# Shaping a nanobody against an acylphosphatase-like domain

The surface this nanobody covers is made mostly of loop. An acidic stretch running into a strand forms one side, and a loop near the C-terminus forms the other. Both belong to the target, an acylphosphatase-like domain-containing protein from diatoms (Bacillariophyta).

Target sequence: MKQYIFVLFALLTTAIQGFAPTRQHQQRTVLRATDGEDPNEIVARRITVKGAVQGGYYRSCVNNEAGKFRRLVGTMSPPDESDEAEIYVEGKRKLMAGFIRWCKKGDVGLNQQAKVIDVKEEDPTGLYESFYVKTK

Starting nanobody: EVQLVESGGGLVQAGESLRLSCAASGSSGPIQAMGWYRQPPGKQREGVAAIISSGSEYYAESVKGRFAISKANAKNTVYLQMNSLRPEDTAVYYCKVLAANRFYWGQGTQVTVSS

This is the structural model for those sequences.
Amino acid sequence: MKQYIFVLFALLTTAIQGFAPTRQHQQRTVLRATDGEDPNEIVARRITVKGAVQGGYYRSCVNNEAGKFRRLVGTMSPPDESDEAEIYVEGKRKLMAGFIRWCKKGDVGLNQQAKVIDVKEEDPTGLYESFYVKTK
Amino acid sequence: EVQLVESGGGLVQAGESLRLSCAASGSSGPIQAMGWYRQPPGKQREGVAAIISSGSEYYAESVKGRFAISKANAKNTVYLQMNSLRPEDTAVYYCKVLAANRFYWGQGTQVTVSS
């Protein structure tokens, strides 16, 4: 009955909370109500991508975009046979927005495509000083 | 603005325990996360543990099960209980705080674990 239960529970509940009205009015209202959102606010996102993501090439592209170009910190799930990968990033809201737009374009060259299938907002931990791809 | 005062470091034998404290003062905004980093001799600084405002705790794999992070919200203080210490835990330990969307670092406190 230890800390592990809380961690597992938190991961499960975030998946359920993804439902939201998609009406343009609500999105415009949220954006206008938060148009003064601080572009320098430190935010965290957990991004799930699907597609041609099994190999190391896609992960190298993500590593360059997140870590080098956007100066975001965090980690990415290791290479495996799955057509899904998880990207966890922390950093400034403005740079995060640009990174997510890059992920949504999904074209990383070599005729490979990836699609964002989920973006979850999380609270930043401050535990990362770089972006890296997990080895296992 | 935010000032961090660390304490609790020292020299101990392998298998012993230490408790680090870090008190944050001068914050005009909310404290979003508090945590600990360490820099072993001759190595890069690495994250150890963090606790966010909701109370959720995060740990590096190398310390999971041995270290416990906690906070006292009324004092803006974060603690790191370090049990079953090993020589490879020898490092300068730094408090790191995210407050008002800025990161602040403590000056560090030395922890030395002799075999």
């Amino acid at each position: 009955m230890k800390q592990y239960i809380f961690v597992l529970f938190a991961l499960l509940t975030t998946a359920i909370q993804g439902f939201a009205p998609t009406r343009q009015h609500q999105q415009r209202t949220v954006l206008r109500a938060t148009d003064g959102e601080d572009p320098n606010e430190i935010v965290a996102r957990r991004i799930t991508v699907k597609g041609a993501v099994q190999g190391g090439y896609y992960r190298s592209c993500v590593n360059n975009e997140a870590g080098k170009f956007r100066r975001l910190v965090g980690t990415m799930s290791p290479p495996d046979e799955s057509d899904e990968a998880e990207i966890y990033v922390e950093g400034k809201r403005k740079l995060m927005a640009g990174f997510i737009r890059w992920c949504k374009k999904g074209d990383v060259g070599l005729n490979q495509q990836a699609k964002v299938i989920d973006v979850k907002e999380e609270d930043p931990t401050g535990l990362y000083e770089s972006f890296y791809v997990k080895t296992k | 603005e935010v000032q961090l005062v660390e304490s609790g470091g020292g020299l101990v034998q392998a298998g012993e325990s230490l408790r680090l404290s870090c008190a944050a003062s001068g914050s005009s905004g909310p404290i979003q996360a508090m945590g600990w980093y360490r820099q072993p001799p001759g190595k890069q600084r690495e994250g150890v543990a963090a606790i966010i405002s909701s109370g959720s705790e995060y740990y590096a794999e190398s310390v999971k099960g041995r270290f416990a992070i906690s906070k006292a919200n009324a004092k803006n203080t974060v603690y790191l209980q370090m049990n079953s210490l090993r020589p490879e835990d020898t490092a300068v330990y730094y408090c790191k705080v995210l407050a008002a969307n800025r990161f602040y670092w403590g000056q560090g406190t030395q922890v030395t674990v002799s075999s």

Residues are numbered sequentially along each chain, not by an antibody scheme. All structures and changes in binding described here are computed, and none is measured. Each design is built on, and compared with, the best one so far, called the template.

## Around the target's C-terminal loop

Our model suggests that F103S, in CDR3, severely hinders recognition of the target. The binder's F103 lies against the target's I42 and G126, spanning both sides of the site. With serine, no reliable binding pose emerges, probably because so small and polar a side chain cannot cover this patch.

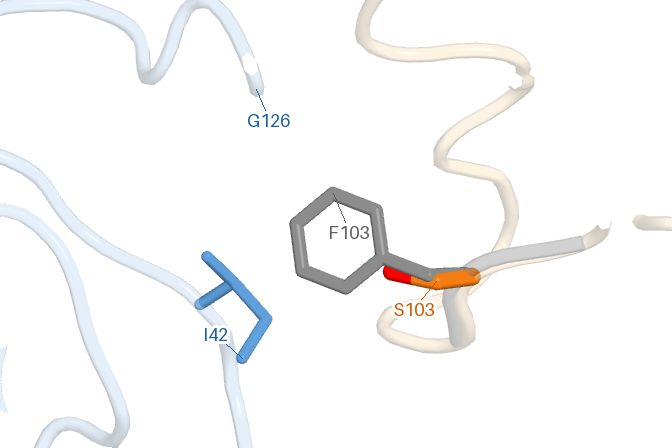
F103S overlaid on the template's pose, with the old side chain in gray, the new in orange and target residues I42 and G126 in blue. Dashes in these pictures mark polar contacts in a single prediction; the description keeps to bonds found in a majority of the models.

The predicted interaction of the K96L variant, also in CDR3, is far weaker than the template's. Lysine donates a hydrogen bond to the backbone of the target's G126. Leucine has no donor in its side chain, which may be why the variant cannot be placed with confidence.

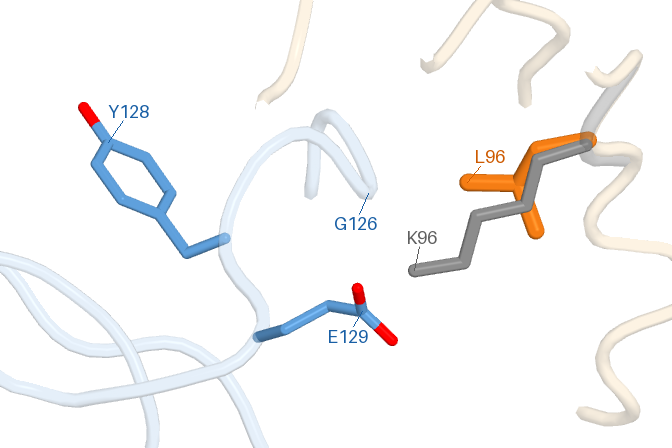
K96L overlaid on the template's pose, beside target residues G126, Y128 and E129.

In the binder's CDR2, Y58S sharply decreases predicted affinity. The tyrosine ring rests on the target's T125, and serine probably leaves that surface uncovered. The position of the binder becomes uncertain.

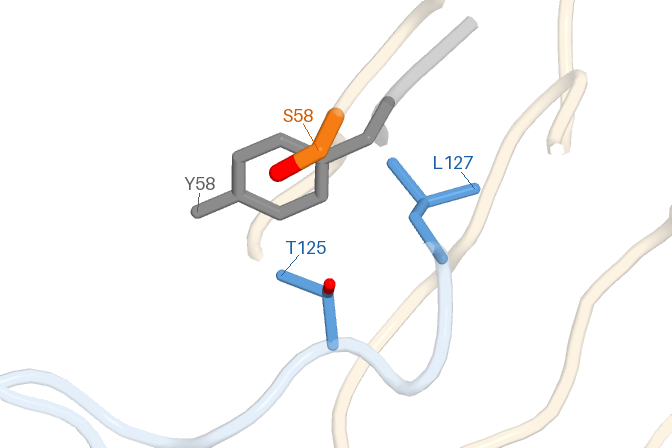
Y58S with target residues T125 and L127.

## The edge formed by the target's D38 to I42

Under K96N/N101P, modelled binding is much worse. The binder's N101, in CDR3, touches the target's E41 and hydrogen-bonds to the backbone of I42. Proline cannot donate such a bond, and asparagine at 96 may be too short to reach the target's G126. No dependable pose results, and either substitution could be responsible.

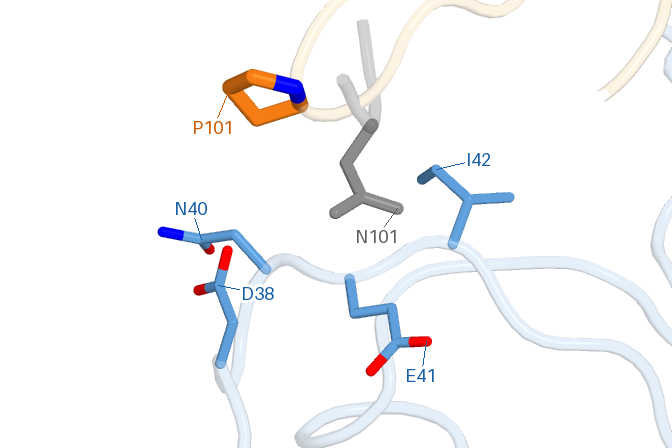
N101P overlaid on the template's pose, near target residues D38, N40, E41 and I42.

Should E57D/N101I be made, recognition is expected to deteriorate. Position 57, in CDR2, makes no lasting contact with either side chain. The binder shifts, and I101 lies against the target's N40 and E41 without the bond to I42. A hydrophobic group seems ill suited to these polar neighbours, though its effect is not isolated.

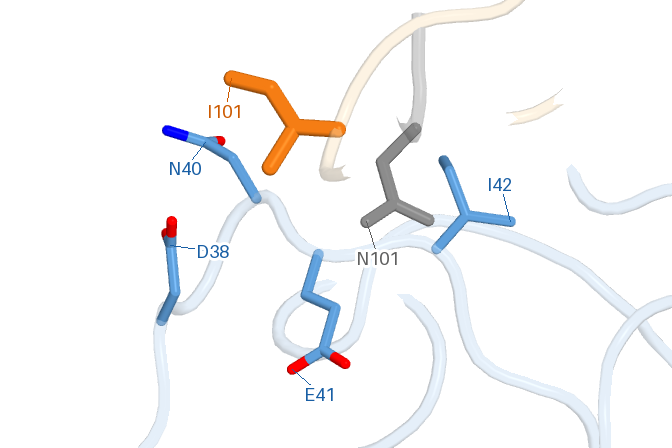
N101I with target residues D38, N40, E41 and I42.

Our model suggests that Q32R, in CDR1, enhances recognition. Glutamine only grazes the target's I42, whereas arginine lies along E41, forms a salt bridge with it and hydrogen-bonds to the I42 backbone. As the pose adjusts, the binder's N101 gives up its own bond to that backbone, bonds to the target's D38 and touches N40. A long, positive side chain plausibly complements this acidic edge, and the design becomes the template.

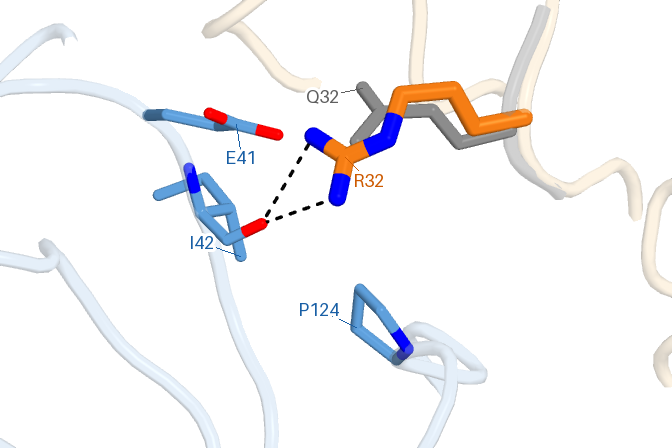
Q32R with target residues E41, I42 and P124, the old binder overlaid on the new pose.

The modelled interaction of the N101S/F103V variant loses much of the template's strength. Of its target partners D38, N40 and E41, position 101 keeps only N40, while V103 makes no steady contact. The binder moves and its A100 gains a backbone hydrogen bond with the target's I42, apparently too little to compensate.

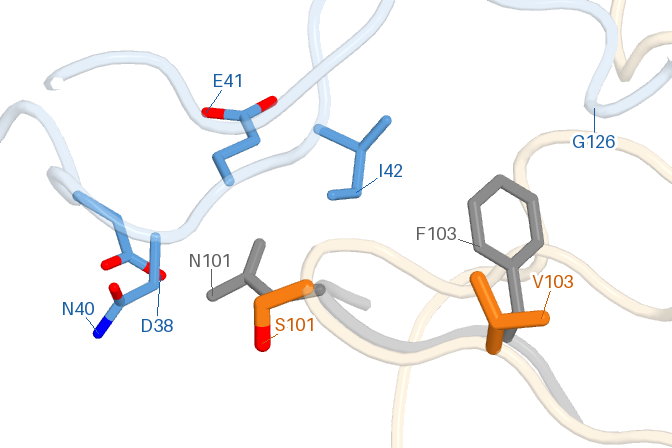
N101S/F103V with target residues D38, N40, E41, I42 and G126.

## The CDR2 and CDR3 faces of the binder

S56L leaves the binder's predicted affinity essentially unaltered. Serine at this CDR2 position has no steady partner. In a shifted pose, leucine meets the target's R23 and H25, outside the main site. These contacts bring no evident benefit, and the template stays.

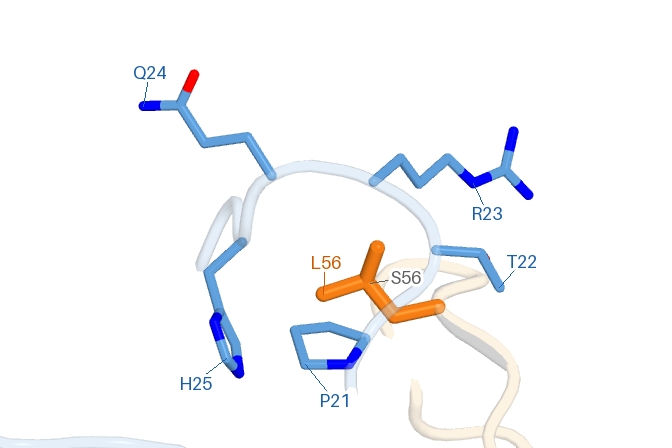
S56L with target residues P21 to H25, the old binder overlaid on the new pose.

Under N101Y, computed binding is worse. The pose changes, and tyrosine leans on the target's D38 and E41 but loses asparagine's hydrogen bond to D38 and its contact with N40. As with isoleucine, a bulkier, less polar group may fit this edge poorly.

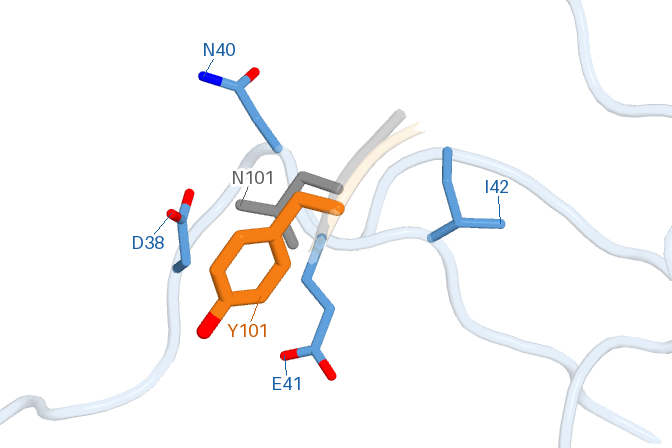
N101Y with target residues D38, N40, E41 and I42.

With F103M, recognition is expected to deteriorate greatly. Methionine keeps the contact with the target's G126 but not with I42. In the altered pose the binder's L98 also leaves I42, while N101 leaves N40 and regains its bond to the I42 backbone. Hydrophobicity alone seems insufficient at 103, where a flexible chain lacks the broad face of a ring.

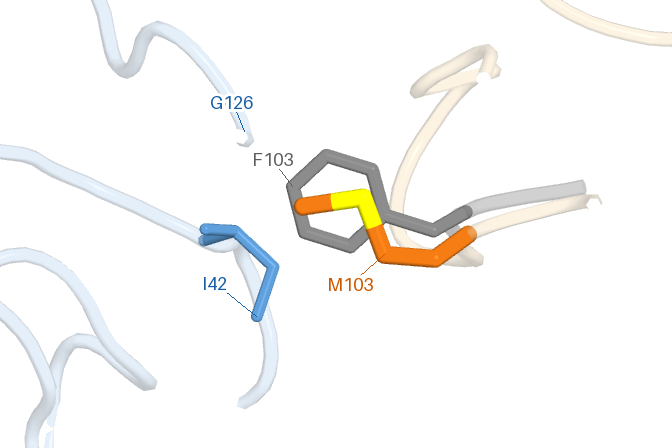
F103M with target residues I42 and G126.

Our model suggests that E57P/N101S has little effect on recognition. P57, like the glutamate before it, stays clear of the target. The binder shifts, and S101 merely brushes the target's D38, N40, E41 and I42. The hydrogen bond to D38 thus appears dispensable, and valine becomes the likelier culprit in N101S/F103V, although P57 clouds the comparison. Neither substitution is kept.

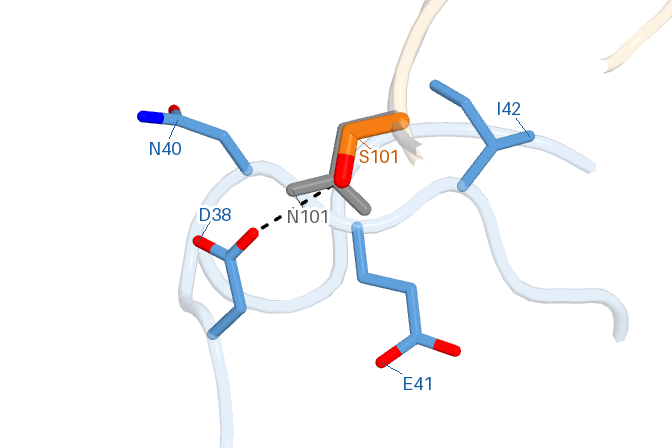
N101S with target residues D38, N40, E41 and I42.

The A50I variant, in CDR2, is predicted to interact far more weakly than the template. Alanine touches the target's L127. Isoleucine touches both T125 and L127, and the binder's Y58 also reaches L127 as the pose moves. The added contacts do not explain the loss, but the branched side chain may hold the loop away from its preferred seat.

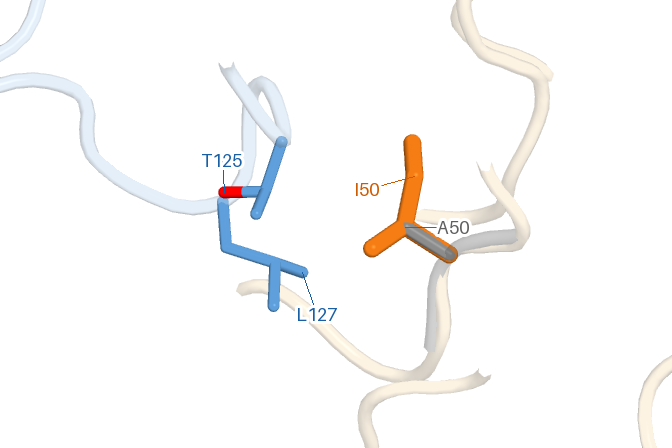
A50I with target residues T125 and L127, the old binder overlaid on the new pose.

Within CDR3, N101Q/F103N greatly decreases predicted affinity. Q101 preserves the bond to the target's D38 and the contact with N40, but leaves E41. N103 holds neither I42 nor G126. In the shifted binder, K96 settles against the target's G126 and A100 bonds backbone to backbone with I42. Loss of the ring is the likelier cause, given the single substitutions at 103.

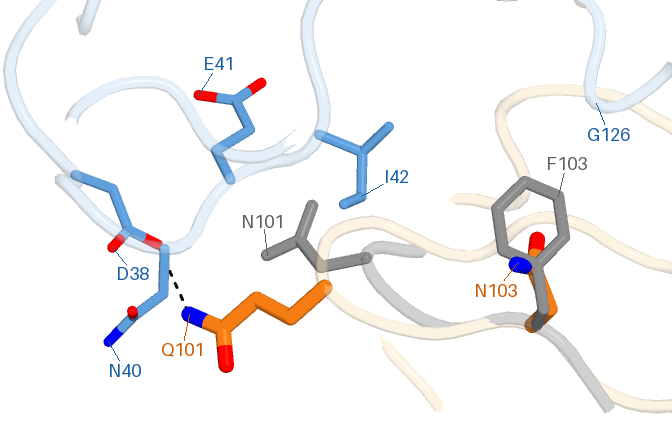
N101Q/F103N with target residues D38, N40, E41, I42 and G126.

Under F103Y, modelled binding is about the same. Despite a shift in pose, tyrosine covers the target's I42 and G126 as phenylalanine does. This supports the inference that the aromatic ring is what matters. The hydroxyl offers no clear advantage, so the template keeps F103.

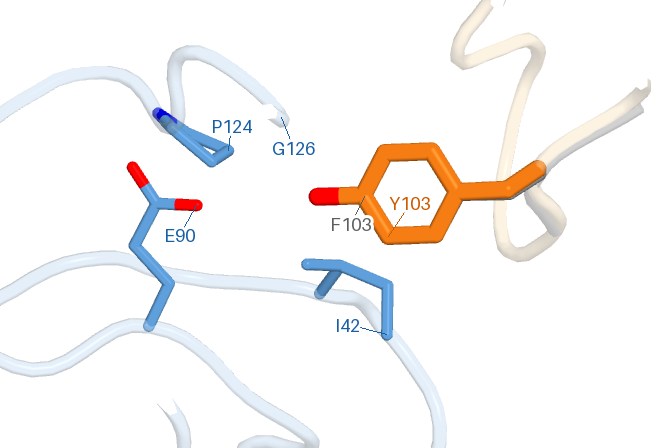
F103Y with target residues I42, E90, P124 and G126.

Should Y58P/L98G be made, recognition is expected to decline steeply. The binder's Y58 covers the target's T125, and L98, in CDR3, lies on I42 and P124. Proline removes the aromatic ring and constrains the backbone, while glycine removes a hydrophobic side chain altogether. No trustworthy pose is found, and the two effects cannot be separated.

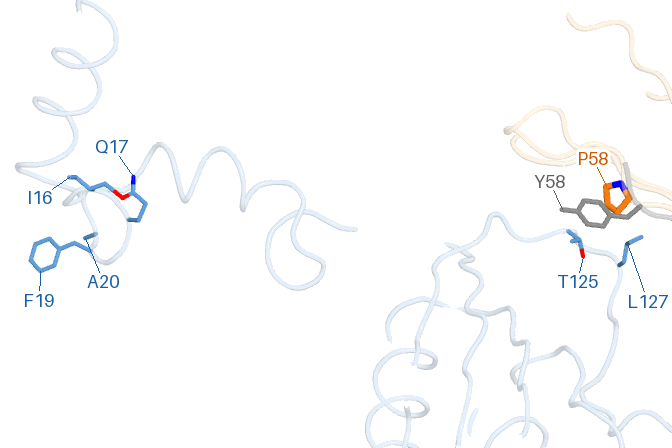
Y58P with target residues I16, Q17, F19, A20, T125 and L127.

Our model suggests that I52V/Y58H, both in CDR2, enhances recognition. Isoleucine touches the target's D123, and the shorter valine touches both D123 and T125. Histidine takes over tyrosine's place on T125, while the pose shifts and the binder's N101 leaves the target's N40. Slightly smaller side chains may let the loop sit more snugly, with a flat ring still at 58, but neither substitution can be credited alone. This design becomes the template.

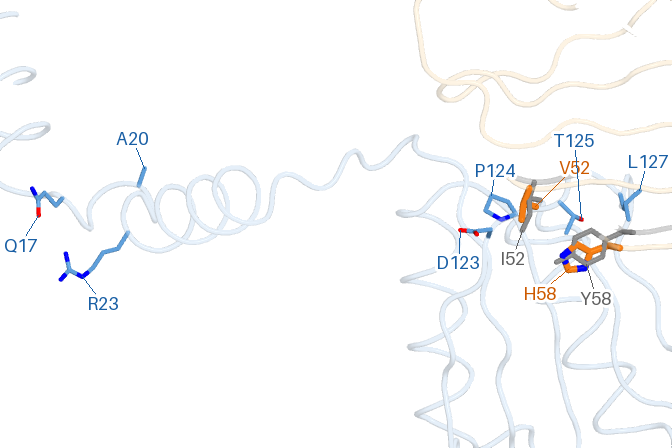
I52V/Y58H with target residues Q17, A20, R23, D123, P124, T125 and L127.

## The interface as a whole

The best design is Q32R/I52V/Y58H. It has a confidently modelled interface and is predicted to bind far better than the starting nanobody.

Final sequence: EVQLVESGGGLVQAGESLRLSCAASGSSGPIRAMGWYRQPPGKQREGVAAIVSSGSEHYAESVKGRFAISKANAKNTVYLQMNSLRPEDTAVYYCKVLAANRFYWGQGTQVTVSS

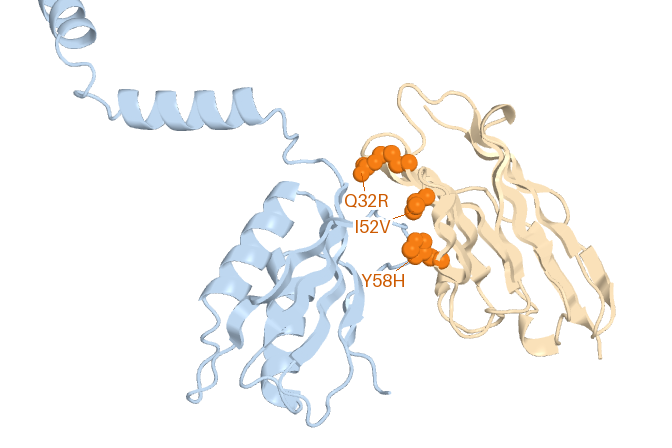
The final complex, with the target in pale blue, the binder in pale orange and side chains that differ from the start as orange spheres.

Along the target's acidic edge, the predictions favor arginine at binder position 32, pairing with E41 and the I42 backbone. They favor a compact polar residue such as asparagine at 101. Across the target's I42 and G126 they call for an aromatic ring at 103, either phenylalanine or tyrosine. Beside it, L98 covers the target's I42 and P124, although it is never varied alone.

On the target's C-terminal loop, the predictions favor lysine at binder position 96, bonding to the G126 backbone. Around T125 they favor a small alanine at 50, with valine at 52 and histidine at 58 taken as a pair. The binder's framework also contributes, though it is not varied: Y37 bonds to the target's backbone from G126 to Y128, and R45 and W105 meet E129 through a salt bridge and packing, respectively.

The predictions disfavor losing the ring at 58 or 103, replacing the donor at 96 with a hydrophobic group, and adding bulk at 50 or 101. Extra contacts are no guide by themselves: those from leucine at 56 bring no predicted gain, and those from isoleucine at 50 accompany a large predicted loss.